User: I have an antibody Fv designed against a bacterial PadR-family transcriptional regulator.

Target: MPPKRDRLHGTLDALILKTLTWGPRHGYAISRWLRETSGDAIVVEEGSLYPALYRLEREGWIAAEWGITELERRARFYVLTPAGRRQLADEVEGFQRFVAAVSPILLAN

Starting design: VH: QVQLVQSGAEVKKPGASVKVSCKAFGYTFTLYLTHWVRQAPGQGLEWVGWINPKSGYTNYAQKFQGRVTMTRDTSISTAYMELSRLRSDDTAVYYCARSTYDSGWFDIWGQGTMVTVSS VL: DIQMTQSPSSVSASVGDRVTIACRASESIFSRLNWYQQRPGKAPQLLIYAASKLHSGVPSRFSGSGSGTDFTLTINSLQPEDFATYYCQQAWLLPYTFGGGTKLEIK

How does it sit?

Advisor: Heavy T100, Y101 and D102 in CDR-H3 lie along the target's E65 to E70 stretch, while CDR-H2 reaches E65 and V79. Light W92, L93 and L94 cover the target's helical W22 and W33. Binder residues are marked heavy or light, and numbering is sequential along each chain. All structures and binding changes here are computed predictions, not laboratory measurements.

User: Does heavy D102E + light F30L retain less affinity than the starting template?

Advisor: Yes, it is predicted to retain less. Heavy D102 hydrogen-bonds to the backbone of target E70, and light F30 rests against target E36. Glutamate may be too long for that bond, but the variant has no reliable pose to inspect.

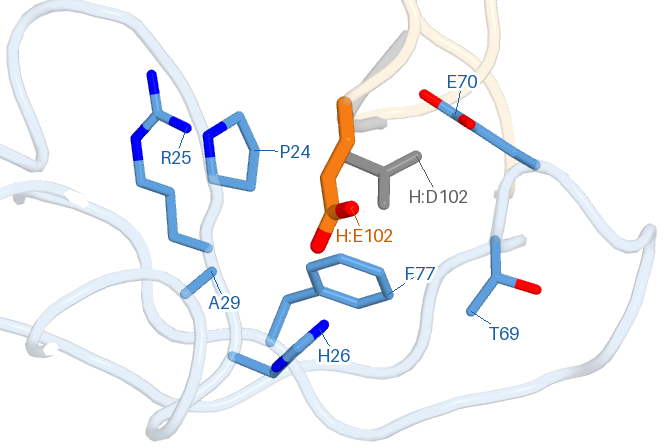
Heavy D102E, with the old side chain gray, the new one orange, and target residues including T69, E70 and F77 blue. The close-ups each come from a single predicted structure, whose polar contacts are dashed; the discussion ignores those that don't recur across predictions.

User: I only have budget for variants that improve binding. Does heavy Y101F + light L94Y qualify?

Advisor: It doesn't; predicted binding goes down. Phenylalanine lacks the hydroxyl that heavy Y101 offers target E65, and tyrosine adds bulk where light L94 meets target W22. Either could matter, as the new arrangement is uncertain.

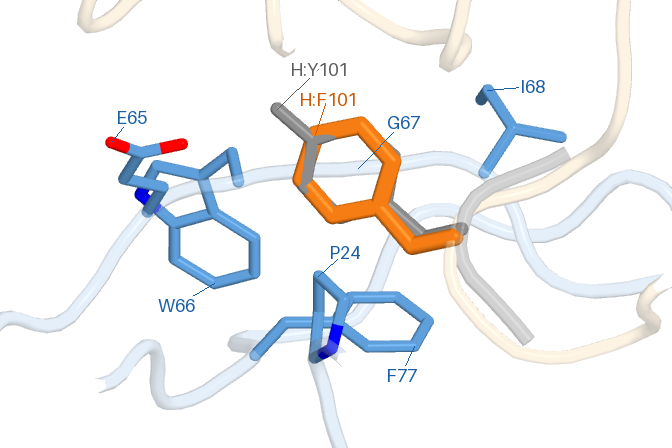
Heavy Y101F beside target P24, E65 and F77.

User: I'm thinking about heavy L31A + heavy W50D. Worth it?

Advisor: Probably not; binding is predicted to fall sharply. Heavy L31 leans on target I68, and heavy W50 grazes target W22 and G23. No dependable pose emerges, though losing hydrophobic bulk while adding a charge is a plausible cause.

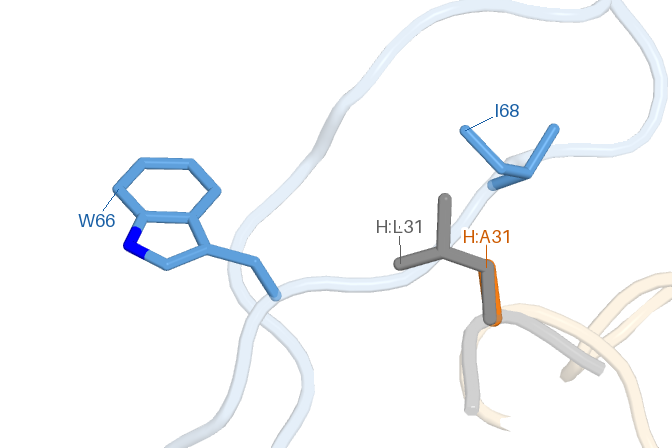
Heavy L31A near target W66 and I68.

User: Does heavy D107N + light L93M hold less affinity than the template?

Advisor: No, it is predicted to hold more, and it becomes the template. Light M93 lies against target W22 as the leucine did, and its flexible side chain may suit the ring. Heavy 107 has no steady target contact before or after, but heavy Y32 gains a hydrogen bond to target E72. Neither replacement can be credited alone.

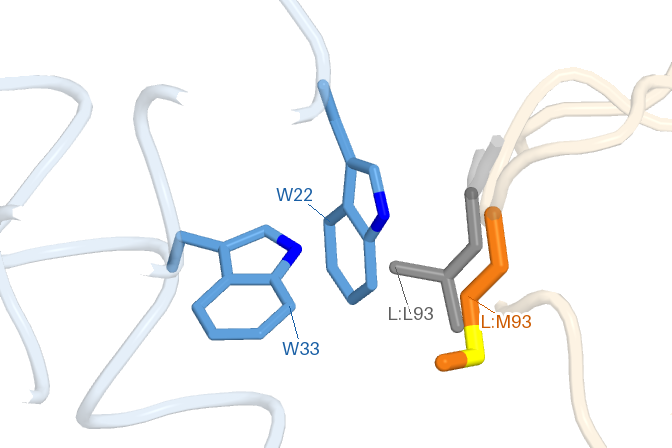
Light L93M with target W22 and W33.

User: Does heavy Y101A + heavy S103R earn a place in my budget?

Advisor: It doesn't; modelled binding drops steeply. Alanine removes the ring lying against target P24, E65, G67 and F77. Arginine might seem suited to target E70, which heavy S103 touches, but the variant cannot be placed well enough to show any pairing.

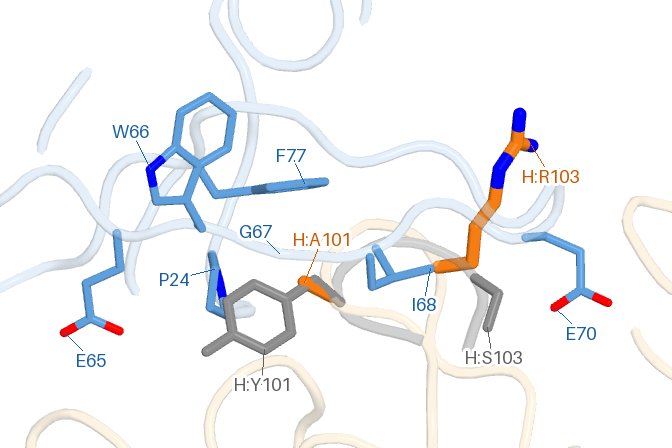
Heavy Y101A + heavy S103R among target P24, E65, E70 and F77.

User: Is heavy Y32F + heavy R98K worth trying?

Advisor: Probably not; weaker binding is expected. Heavy F32 still touches target I68 but cannot hydrogen-bond to E72, which may explain the decline. Heavy K98 also gives up the arginine's faint contact with E72, and heavy L31 leaves target W66.

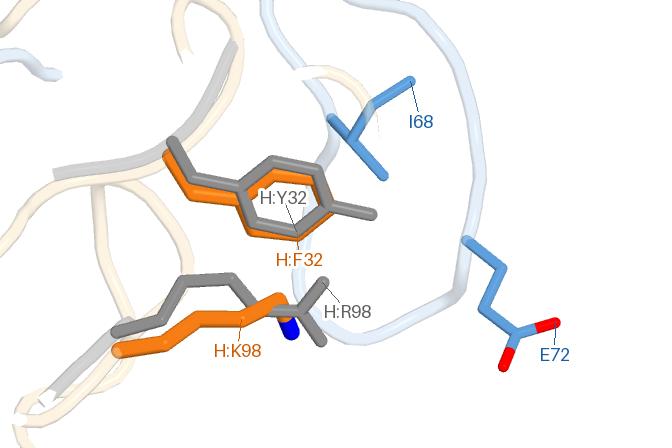
Heavy Y32F + heavy R98K beside target I68 and E72.

User: Does heavy W50Q + heavy S103T retain less affinity than the template?

Advisor: Yes, the prediction is lower. Heavy 50 trades packing against target G23 for a hydrogen bond to the W22 backbone, while heavy 103 stays on target E70. Heavy Y57 shifts from target L80, T81 and P82 to bond with R85. The new bonds apparently don't repay the lost packing.

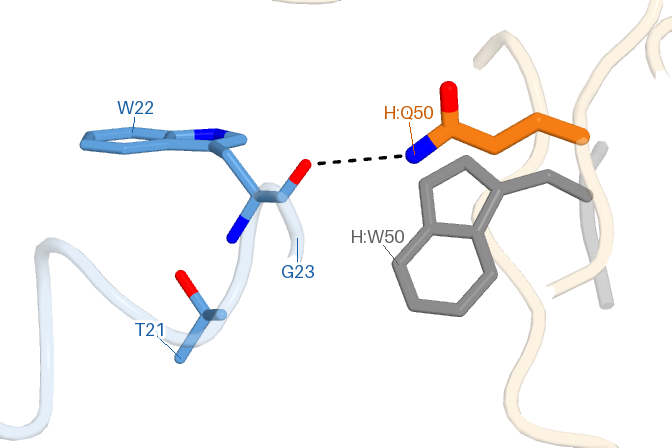
Heavy W50Q near target T21, W22 and G23.

User: Would heavy N52K + heavy R98A qualify as an improvement?

Advisor: It wouldn't; computed binding goes down. Heavy 52 exchanges its hydrogen bond to target E65 for contact with P24 and V79, a nonpolar patch that may suit a charge poorly. Heavy K54 loses target E65 too, and heavy A98 no longer brushes target E72.

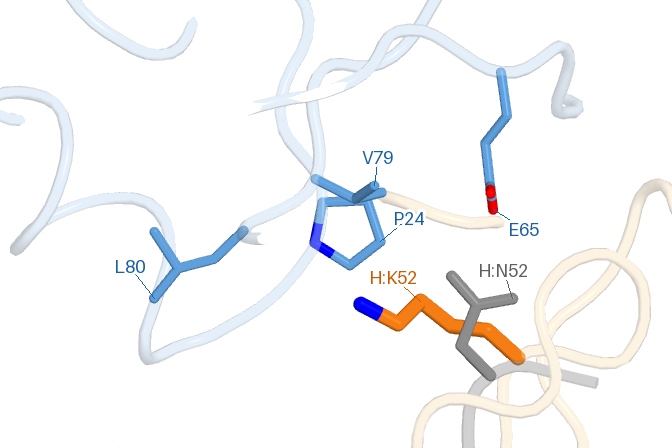
Heavy N52K with target P24, E65 and V79.

User: I'm considering heavy K54Y + heavy D102I. Worth it?

Advisor: Probably not; a large loss of binding is predicted. Tyrosine removes the positive charge beside target E65, and isoleucine's side chain cannot hydrogen-bond to the target's E70 backbone. Both are suspects, with no trustworthy pose to separate them.

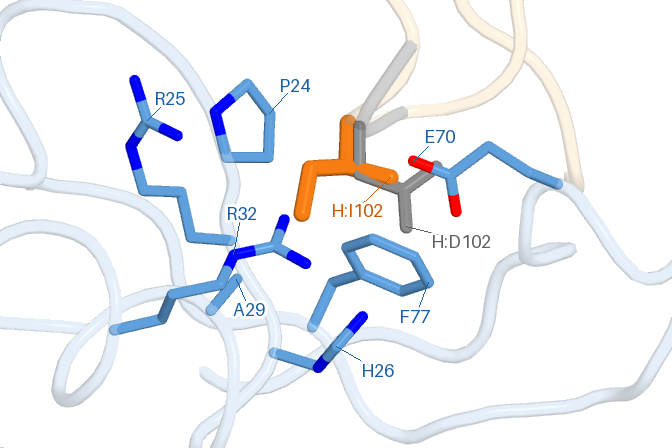
Heavy D102I near target H26, E70 and F77.

User: Does heavy Y32Q + heavy D102N keep less affinity than the template?

Advisor: Yes, far less is predicted. Heavy Y32 contacts target I68 and E72, and glutamine removes its ring. Asparagine should ease the repulsion between heavy D102 and target E70, yet the pair shows no benefit. The new contacts are unresolved.

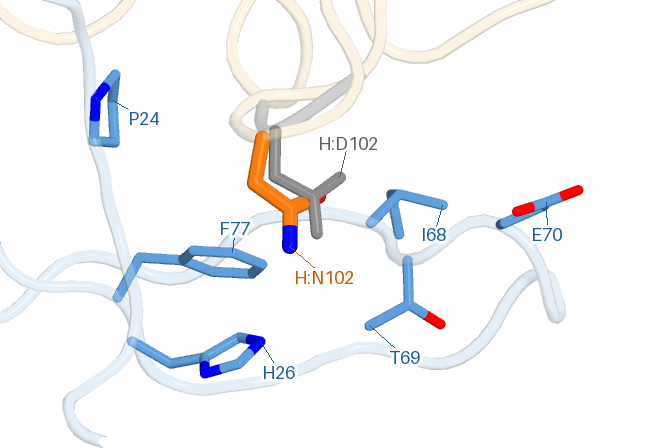
Heavy D102N beside target T69, E70 and F77.

User: On my budget, does heavy N52L + heavy R98T qualify?

Advisor: It qualifies; predicted binding rises greatly, making this the template. Heavy L52 gives up the asparagine's bond to target E65 and settles against P24 and V79, while heavy S55 now bonds to E65. Lysine reaches the same patch in a losing variant, suggesting that it prefers an uncharged, hydrophobic partner.

Heavy T98 loses the slight contact with target E72, heavy T100 gains a bond to the target's E70 backbone, and heavy Y57 swaps target L80 for V79. Either replacement may contribute.

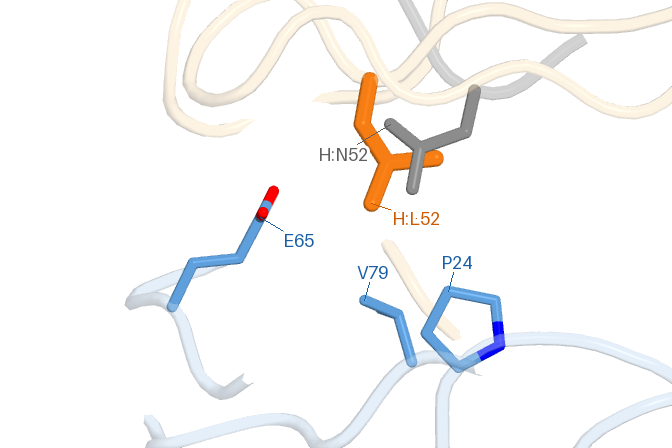
Heavy N52L with target P24, E65 and V79.

User: What about heavy Y57S + light L94K? Worth it?

Advisor: Probably not; binding is predicted to fall. Heavy Y57 covers target V79, T81 and P82, whereas serine only skims L80. Light K94 keeps the contact with target W22 but brings a positive charge near R85, probably a further cost.

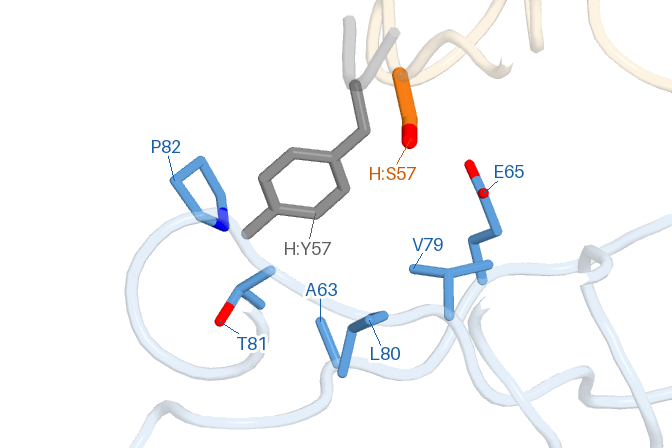
Heavy Y57S near target V79, L80, T81 and P82.

User: Does heavy D102G + light L94Y retain less affinity than the template?

Advisor: Yes, much less in the prediction. Glycine loses target T69 and the E70 backbone bond, only grazing P24 and F77, and heavy T100 loses its E70 bond as well. Light Y94 stays on target W22, adding a bond to its backbone and contact with G23, seemingly too little to compensate.

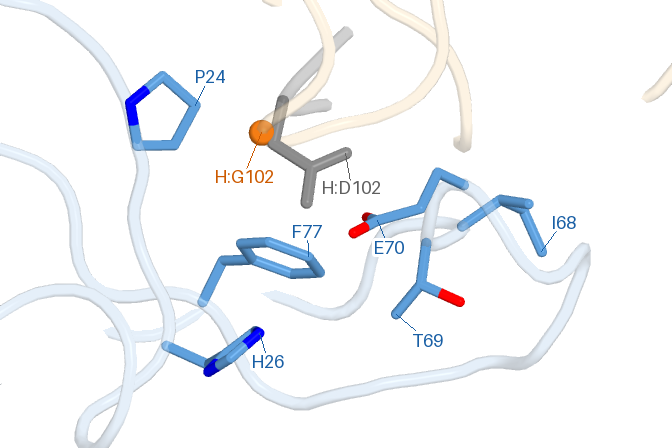
Heavy D102G beside target T69, E70 and F77.

User: Does heavy T100L + heavy D102H make the cut for better binding?

Advisor: It doesn't; expected binding falls a long way. Heavy L100 still touches target I68 and E70, and heavy H102 touches target F77, but both lose T69 and their bonds to the E70 backbone. Heavy L31 and Y32 also lose hydrogen bonds, so the added bulk may unseat the neighbouring loop.

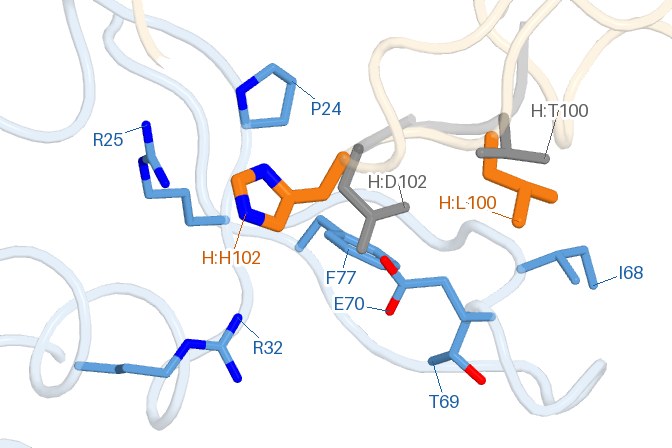
Heavy T100L + heavy D102H among target I68, T69, E70 and F77.

User: I'm thinking about heavy L31I + heavy Y101H. Worth it?

Advisor: Probably not; a decline in binding is predicted. Heavy H101 keeps the hydrogen bonds to target E65 and I68 but no longer packs against E65. Heavy I31 still touches target I68 but loses W66 and the backbone bond to I68, perhaps because it branches nearer the main chain. Heavy T100 also loses its bond to target E70.

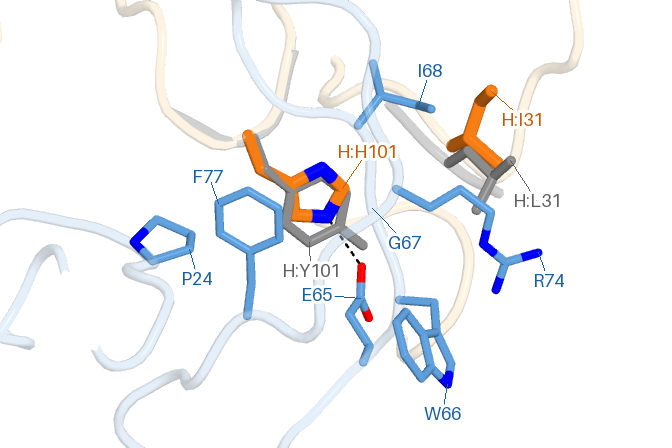
Heavy L31I + heavy Y101H with target E65, W66, I68 and F77.

User: Which design comes out best?

Advisor: The one carrying heavy N52L + heavy R98T + heavy D107N + light L93M. It is predicted to bind far better than the start, with moderate confidence in its interface.

Final design: VH: QVQLVQSGAEVKKPGASVKVSCKAFGYTFTLYLTHWVRQAPGQGLEWVGWILPKSGYTNYAQKFQGRVTMTRDTSISTAYMELSRLRSDDTAVYYCATSTYDSGWFNIWGQGTMVTVSS VL: DIQMTQSPSSVSASVGDRVTIACRASESIFSRLNWYQQRPGKAPQLLIYAASKLHSGVPSRFSGSGSGTDFTLTINSLQPEDFATYYCQQAWMLPYTFGGGTKLEIK

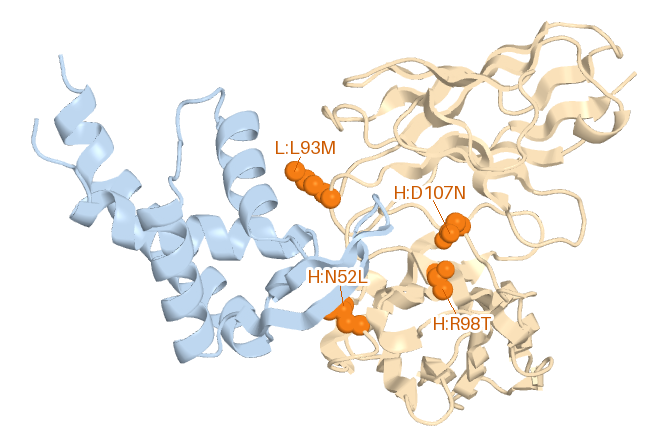
The whole final complex, with the target pale blue, the binder pale orange, and side chains that differ from the start as orange spheres.

User: What does this target want from a binder?

Advisor: The predictions favor a close fit along target E65 to E72: leucine at heavy 31, tyrosines offering both ring and hydroxyl at heavy 32 and 101, and short polar heavy T100 and D102 bonding to the E70 backbone. They also favor hydrophobic cover, with heavy L52 on target P24 and V79, heavy Y57 reaching target P82, and light W92, M93 and L94 over the target's W33 and W22.

Because replacements come in pairs, individual preferences remain inferences. The predictions argue against shrinking the aromatics at heavy 50, 57 and 101, or putting lysine at heavy 52 or light 94. Above all, they favor keeping heavy D102: despite its like-charged neighbour on the target, every variant replacing it fares worse.